The target is a PAAR domain-containing protein from Pseudomonas.

Target sequence: MEQAAPRLYTNEVSPEFLQTLDKSHFTEQRLADFHEDALAIVNQRQAYIKAHPPVAIYRVAAEGSQTRNGGVIQQATTAREFKLDNGQQVRAAQKGDYAVYADGSKAQIVTGAGEGNSHVALVGSRLSNGDEIINTPQGGCVFIAREGVLLAEDFLPAIERVEKHQ

Starting nanobody, numbered sequentially along the chain: QVQLVESGGGLVQPGGSLRLSCAASGFFFSNYDMIWVRQAPGKGPEWIAYIPPGITKNRDDSTKGRFTISRDNAKNTLYLQMTSLKPEDTALYYCARLNVRLLRLDYRGPGTQVTVSS

The two are predicted to dock like this:
């Protein structure tokens, strides 16, 4: 019996999608409804997003995420769960969780969103064997990279050049 | 489970200073715009200070205000530094997560009481 497979999401998104990340329903009339202090904060937010438009996203990896070389995150250890469109519950993955391969071997997730984000794993996280997480079954939980805003040093940190293999 | 829990309130004399903390859990804190809000008895909520995602520390925003917002993403903690406190600052202070698409607060804590009185 075939169950509905979850959709898999990558970090590759259209420019139109990036534009939606800051889209709001701000109108002059809606802004006039705010208390003066709230309006000042709205204006600060608008100035920030104008100066720093989105340039990329990084999606949170979860149980069901696949790696480039055929691994799958089967069991994750965070307390954070997502309900998928097909009704499945899956956990967000983190550094130290494993991808499992068809031959039964495993590799650990070794990079993620950094200490400030509980080392949650991302599409783009690297594994101990040099593999990489390439997708995730949850689409809605993302980190946004913005023009002119530095990510933390330990957010998907640069990896030493891997040895060349056949 | 999104949770926000404030602490650091109390009784303080006029002219004094106080630092509030907001411990966040259940979401990826550094990914969100955060706001401090206060509400005095019989009054509507007031949005006090805002900090965008991606800034791990903001040491000082003292250009016009007595209040400075900061965050420590490694500790999942939001701060409000208040100085030159006045009796008019007496209120329940709470932190909230901003939904920027709808321009509303989708989660908030129970708050911590600040009372400025002789």
């Amino acid at each position: 019996m075939e169950q509905a497979a979850p959709r898999l999401y990558t970090n590759e998104v259209s420019p139109e999608f990036l534009q939606t990340l800051d889209k709001s329903h701000f109108t002059e009339q809606r802004l006039a409804d705010f208390h003066e202090d709230a309006l000042a904060i709205v204006n600060q937010r608008q100035a920030y997003i104008k100066a720093h438009p989105p340039v990329a996203i990084y999606r949170v990896a979860a149980e069901g995420s696949q790696t480039r070389n055929g691994g799958v995150i089967q069991q994750a250890t965070t307390a954070r769960e997502f309900k998928l469109d097909n009704g499945q519950q899956v956990r967000a993955a983190q550094k130290g969780d494993y991808a499992v391969y068809a031959d039964g071997s495993k590799a650990q997730i070794v990079t993620g969103a950094g200490e400030g984000n509980s080392h949650v794993a991302l599409v783009g996280s690297r594994l101990s064997n040099g593999d990489e997480i390439i997708n995730t079954p949850q689409g809605g939980c993302v980190f946004i990279a913005r023009e002119g805003v530095l990510l933390a040093e330990d957010f998907l940190p640069a990896i030493e050049r891997v040895e060349k293999h056949q | 489970q999104v949770q926000l829990v404030e602490s650091g309130g109390g009784l303080v004399q006029p002219g004094g200073s106080l630092r509030l903390s907001c411990a966040a859990s259940g979401f990826f804190f550094s990914n969100y715009d955060m706001i401090w809000v206060r509400q005095a008895p019989g009054k509507g909520p007031e949005w006090i200070a805002y900090i965008p995602p991606g800034i791990t520390k903001n040491r000082d925003d003292s250009t016009k205000g007595r209040f400075t917002i900061s965050r420590d993403n490694a500790k999942n903690t939001l701060y409000l530094q208040m100085t030159s406190l006045k009796p008019e600052d007496t209120a329940l202070y709470y932190c909230a997560r901003l939904n920027v698409r709808l321009l509303r607060l989708d989660y908030r804590g129970p708050g911590t009481q600040v009372t400025v009185s002789s």

All structures and binding effects described here are computed predictions, not experimental measurements.

The first mutant changes glycine 54 to tryptophan in the binder's CDR2, where the glycine only grazes target Val149. The edit is likely a large setback, and the starting design remains the current lead. The mutant cannot be placed on the target with confidence. The loop may need a backbone shape that glycine adopts easily, or it may lack room for an indole ring.

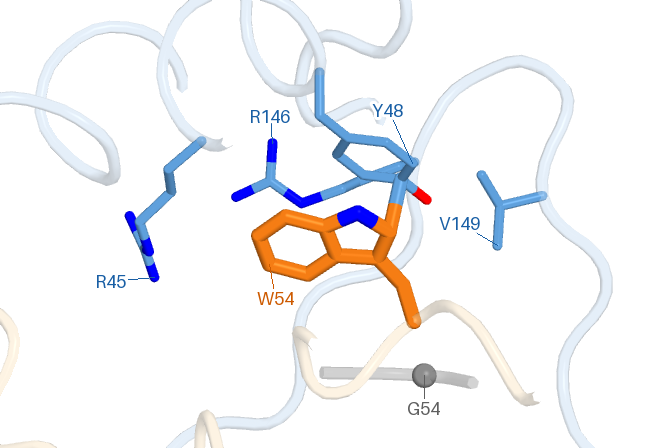
Glycine 54 to tryptophan, with the old residue in gray, the new in orange, and target Arg45, Tyr48, Arg146 and Val149 in blue. Here and below, any dashes link polar atoms that lie close in one sampled model; some don't hold up in repeat predictions, and the text doesn't count them.

In CDR3, arginine 101 to asparagine replaces a residue that lightly brushes target Lys23, Ser24 and His25. Predicted affinity after this edit stands below that of the current lead. No dependable model of the complex emerges, and the arginine's faint contacts do not explain the loss.

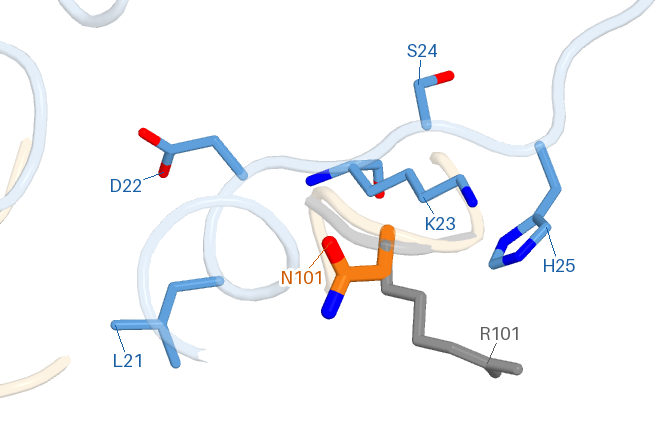
Arginine 101 to asparagine, beside the target stretch from Leu21 to His25.

Serine 30 to aspartate alters a CDR1 residue that forms a hydrogen bond with target Asn117. In this binder, the edit is predicted to reduce binding sharply. The aspartate's contacts are uncertain. A serine hydroxyl can both donate and accept hydrogen bonds, whereas a carboxylate only accepts them and is costly to remove from water, so the site may prefer a small, neutral partner.

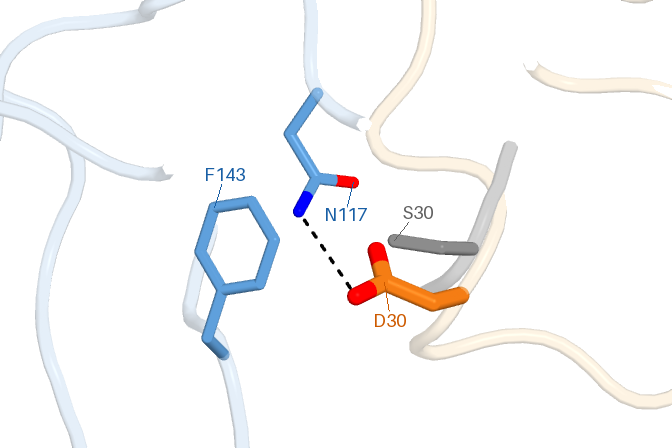
Serine 30 to aspartate, with target Asn117 and Phe143.

The next mutant changes arginine 101 to threonine, again at the edge of target Lys23, Ser24 and His25. Modeling suggests that the binder loses much of its affinity, and gives it no reliable bound position. Threonine fares worse than asparagine, perhaps because branching next to the backbone restricts the shapes CDR3 can take.

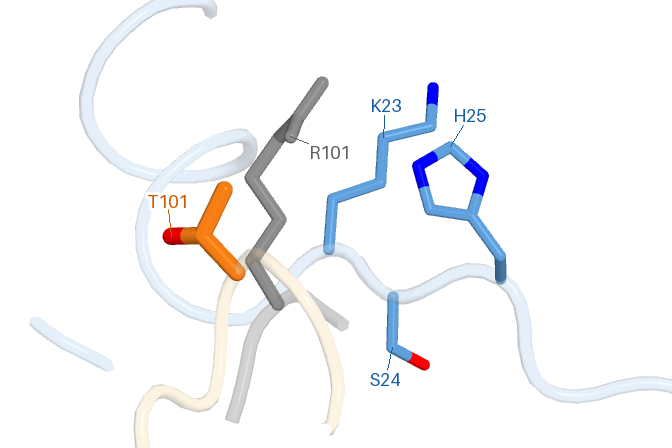
Arginine 101 to threonine, laid onto the earlier design's pose beside target Lys23, Ser24 and His25.

Proline 53 to phenylalanine edits a CDR2 residue whose backbone forms a hydrogen bond with target Tyr48. This mutant is expected to bind far more loosely than the current lead. Its placement is unresolved. Phenylalanine could in principle make the same backbone bond, so proline's contribution may be to hold the turn in a suitable shape.

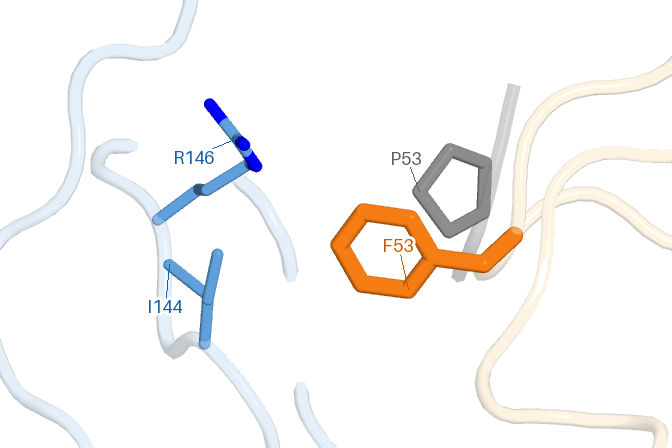
Proline 53 to phenylalanine, with target Ile144 and Arg146.

In CDR1, phenylalanine 29 to asparagine replaces a residue with no consistent contact with the target. After this edit, the binder is predicted to show a large loss in affinity, and no trustworthy complex is obtained. Interface contacts cannot account for this. A phenylalanine here commonly packs into the body of a nanobody, so a small polar replacement may unsettle the loop that presents its neighbors, Phe28 and Ser30.

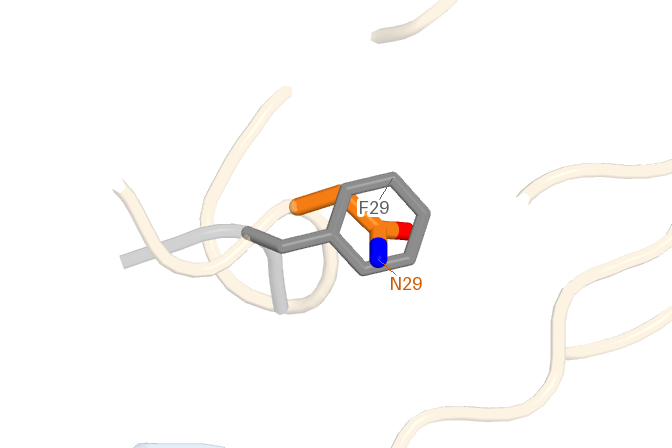
Phenylalanine 29 to asparagine, laid onto the earlier design's pose, with no target residue near enough to draw.

Arginine 101 to proline puts a cyclic residue where the binder skims target Lys23, Ser24 and His25. It is likely a major setback. The binding arrangement is left in doubt, but proline restricts backbone rotation and lacks an amide hydrogen, and either feature could keep CDR3 from lying along this stretch of the target.

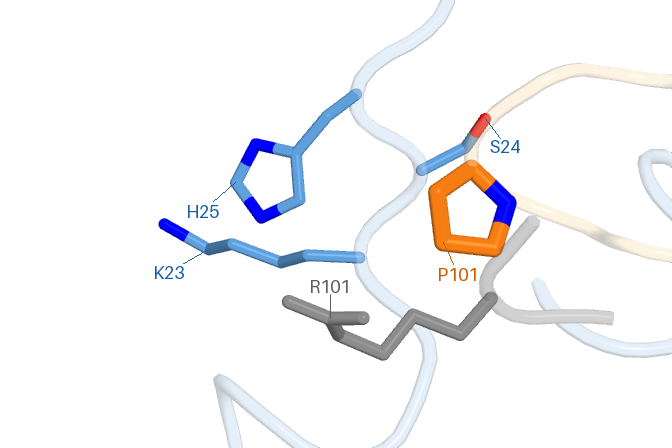
Arginine 101 to proline, with target Lys23, Ser24 and His25.

Leucine 103 to glutamate changes a CDR3 side chain nestled against target Phe26, Phe34 and Val42. Computed affinity after the edit stands below that of the current lead. The glutamate's position is not well defined. The probable cause is chemical mismatch, since these nonpolar side chains offer a carboxylate little in return for the water it would shed.

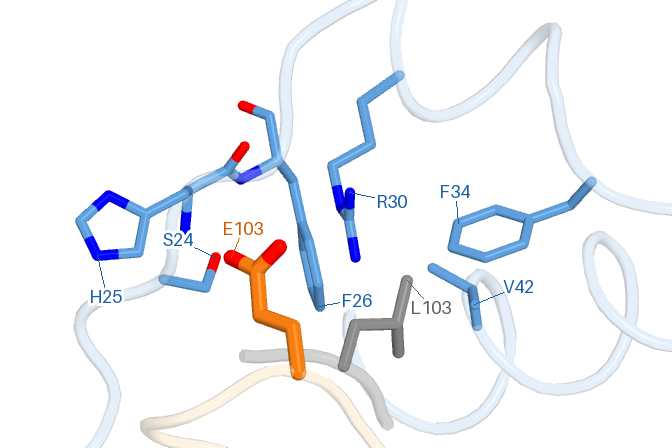
Leucine 103 to glutamate, laid onto the earlier design's pose near target Phe26, Arg30, Phe34 and Val42.

Proline 53 to isoleucine returns to the CDR2 position whose backbone bonds to target Tyr48. In this binder, the edit greatly reduces predicted binding, and no convincing fit is found. Aromatic and aliphatic replacements both fare badly, which suggests that hydrophobic bulk cannot stand in for proline's compact, constrained ring.

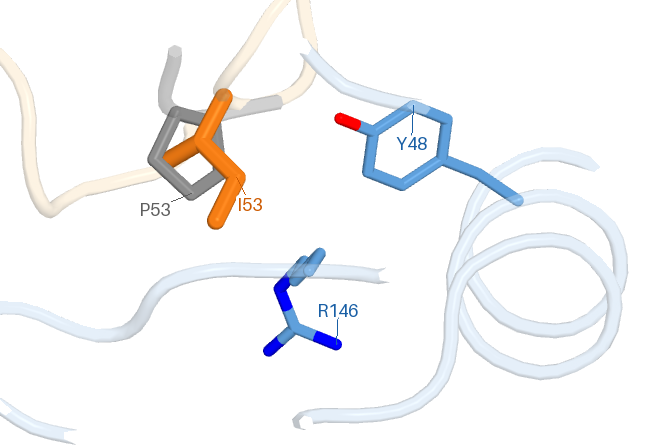
Proline 53 to isoleucine, with target Tyr48 and Arg146.

Phenylalanine 28 to isoleucine replaces a CDR1 ring that lies against target Val60, Arg80, Val120, Cys141 and Phe143. Modeling suggests that the binder suffers a steep loss of affinity. The new contacts cannot be assigned with confidence. Isoleucine is also hydrophobic, but its shorter, branched side chain probably cannot span the surface that the flat ring covers.

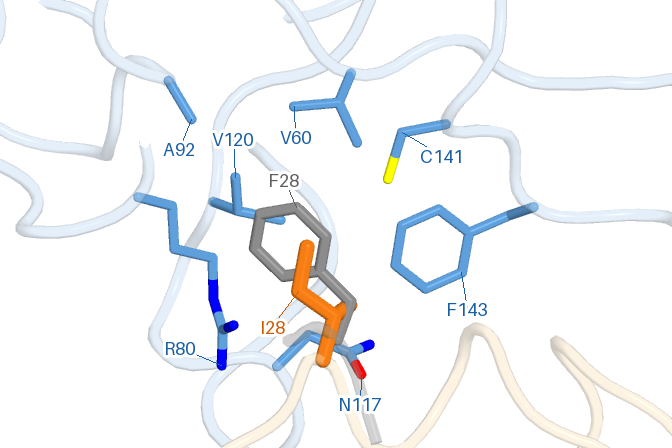
Phenylalanine 28 to isoleucine, among target Val60, Arg80, Val120, Cys141 and Phe143.

Isoleucine 35 to tryptophan enlarges a binder side chain that rests on Ile41 in a target helix. The mutant is expected to bind much more loosely, and its orientation on the target is uncertain. Binder Trp47 and Tyr50 already meet the same Ile41, so another large ring may crowd the helix away.

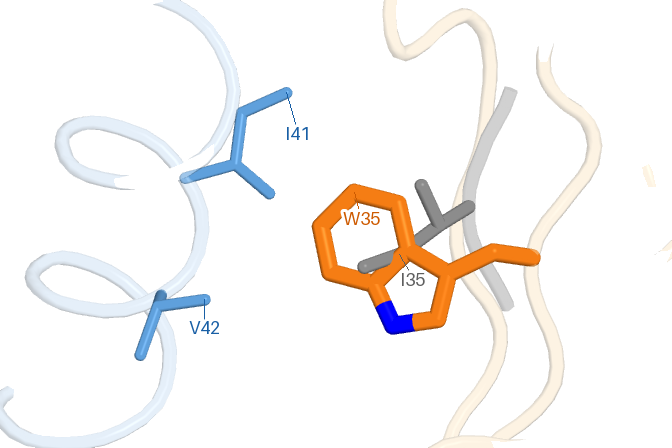
Isoleucine 35 to tryptophan, with target Ile41 and Val42.

Asparagine 31 to isoleucine edits a CDR1 residue that hydrogen-bonds to the backbone of target Val142 and touches target Phe143. After this edit, the binder is predicted to show a gain in affinity, and the mutant becomes the current lead. Ile31 gives up the hydrogen bond but stays against Phe143, while binder Arg101 settles against target Lys23. Nonpolar contact with this strand appears to be worth more than the polar bond, which has to compete with water.

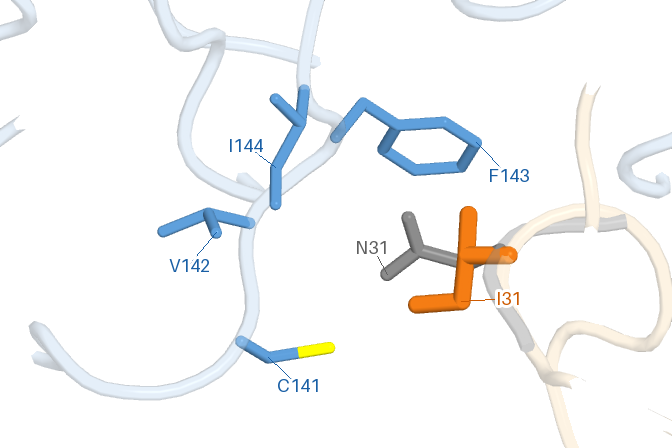
Asparagine 31 to isoleucine, along target Cys141, Val142, Phe143 and Ile144.

Leucine 102 to tyrosine changes a CDR3 residue that, in the current lead, leans on target His25 and bonds through its backbone to target Arg30. The edit is likely an improvement and is carried forward with Ile31. Tyr102 keeps both interactions, and binder Arg101 trades its contact with target Lys23 for a hydrogen bond to His25. An aromatic ring may suit the histidine better than leucine does, though the adjustment next door could also contribute.

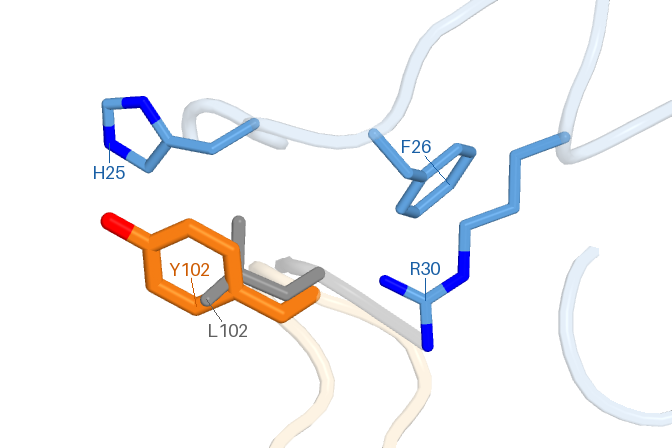
Leucine 102 to tyrosine, with target His25, Phe26 and Arg30.

Arginine 101 to isoleucine replaces a residue that now lies against target His25, joined to it by a backbone-to-backbone hydrogen bond and a side-chain hydrogen bond. Predicted affinity stands far below that of the current lead, so arginine stays. Ile101 retains the packing and backbone pairing but loses the side-chain bond, while binder Phe28 picks up contact with target Val60. The lost bond may matter, but threonine and proline also fare very badly in a design that lacks it. A restricted backbone is a plausible common cause.

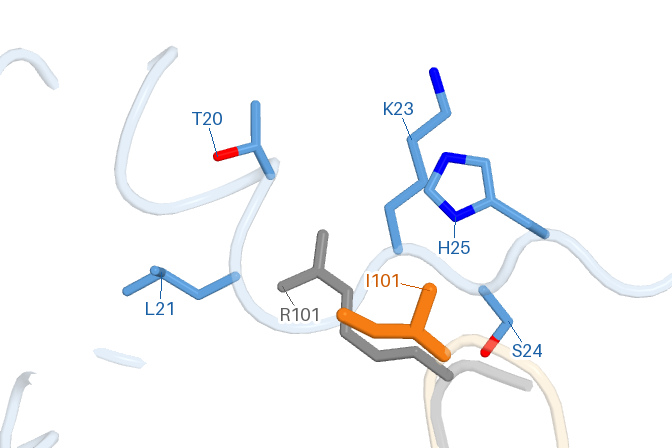
Arginine 101 to isoleucine, with target Thr20, Leu21, Lys23, Ser24 and His25.

Isoleucine 31 to phenylalanine enlarges the CDR1 side chain resting on target Phe143. In this binder, the edit boosts predicted binding, and it joins Tyr102 in the current lead. Phe31 reaches target Val60, Asn117, Cys141 and Val142 as well as Phe143. Binder Phe28 also gains contact with Val60, and binder Ser30 adds a hydrogen bond to the backbone of target Gly116. The progression from asparagine through isoleucine to phenylalanine suggests a largely nonpolar patch that rewards fuller coverage.

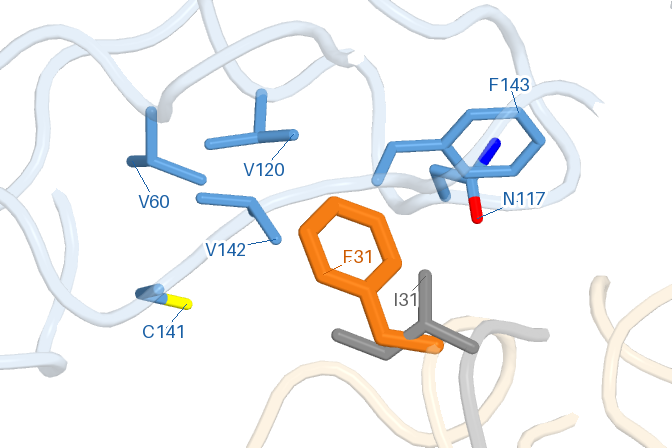
Isoleucine 31 to phenylalanine, among target Val60, Asn117, Cys141, Val142 and Phe143.

Glycine 26 to asparagine adds a side chain at a CDR1 position that now makes only glancing contact with target Arg80. Modeling suggests that the binder retains about the same affinity, and the edit is not kept. Asn26 finds no lasting partner, and the bond from binder Ser30 to target Gly116 disappears. Position 26 seems peripheral, and that bond is probably not decisive.

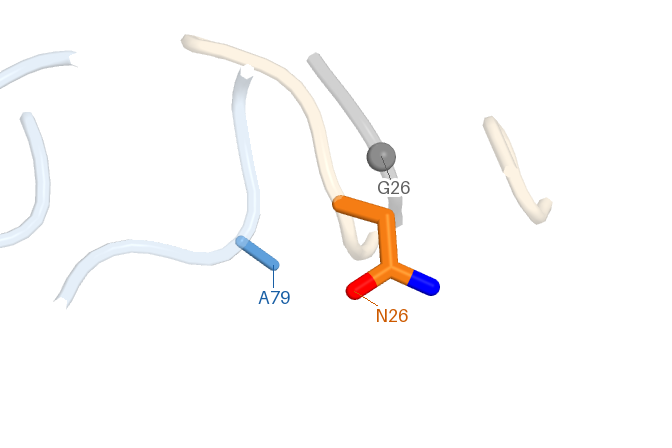
Glycine 26 to asparagine, near target Ala79.

Arginine 101 to asparagine is tried again, now in a binder whose arginine packs against target His25 and pairs with its backbone. After the edit, the binder is expected to show a loss in affinity relative to the current lead, which is retained. Asn101 keeps the backbone pairing, hydrogen-bonds to the backbones of target Leu21 and Lys23, and touches Asp22 and Lys23. However, it no longer packs against His25, and the bond from binder Ser30 to target Gly116 is lost. The new polar contacts apparently do not replace what the long, charged arginine provides.

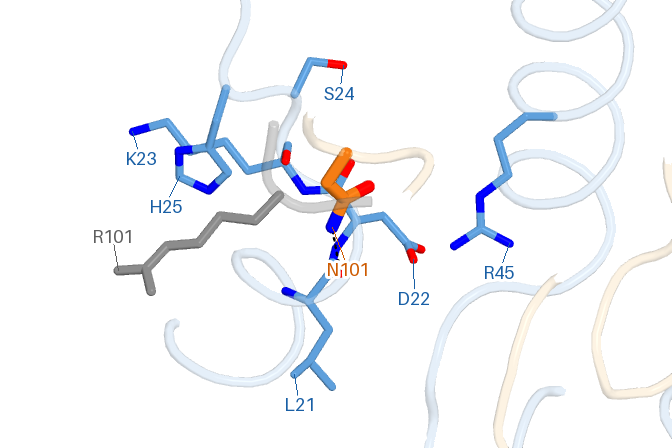
Arginine 101 to asparagine, with target Leu21 through His25 and Arg45.

The best design of the series carries asparagine 31 to phenylalanine and leucine 102 to tyrosine. It ranks far above the start in predicted binding, and its interface is modeled with confidence.

Its sequence: QVQLVESGGGLVQPGGSLRLSCAASGFFFSFYDMIWVRQAPGKGPEWIAYIPPGITKNRDDSTKGRFTISRDNAKNTLYLQMTSLKPEDTALYYCARLNVRYLRLDYRGPGTQVTVSS

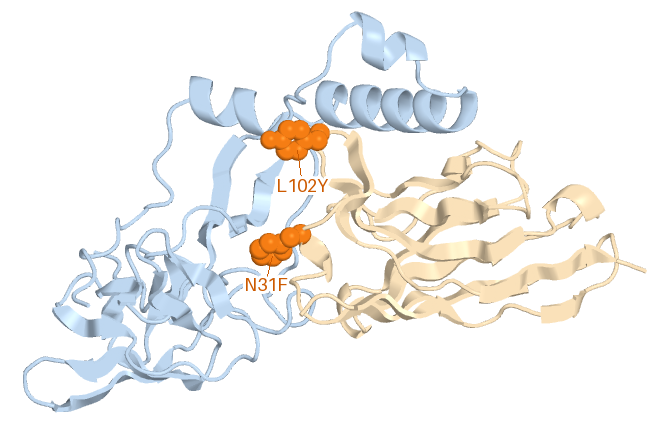
The whole final complex, with the target in pale blue, the binder in pale orange and the side chains that differ from the start as orange spheres.

Against this target, the predictions favor phenylalanines at binder positions 28 and 31, covering the surface around target Val60 and Cys141, with a small, neutral serine at 30 to bond with target Asn117. In CDR3 they favor arginine at 101 and tyrosine at 102, both against target His25, and a nonpolar leucine at 103 against target Phe26, Phe34 and Val42. Binder Ile35, Trp47 and Tyr50 meet the target helix at Ile41, although only position 35 is varied here. Binder Phe29, Pro53 and Gly54 are best kept, probably because they shape the loops.

The predictions disfavor negative charge at binder positions 30 and 103, tryptophan at 35 or 54, bulky replacements at 53, and isoleucine in place of the ring at 28. They also disfavor every replacement tried at 101, above all proline and residues that branch next to the backbone. Added bulk is favored where it appears to extend an existing contact, as at 31 and 102, while leaving the shape of the loops intact.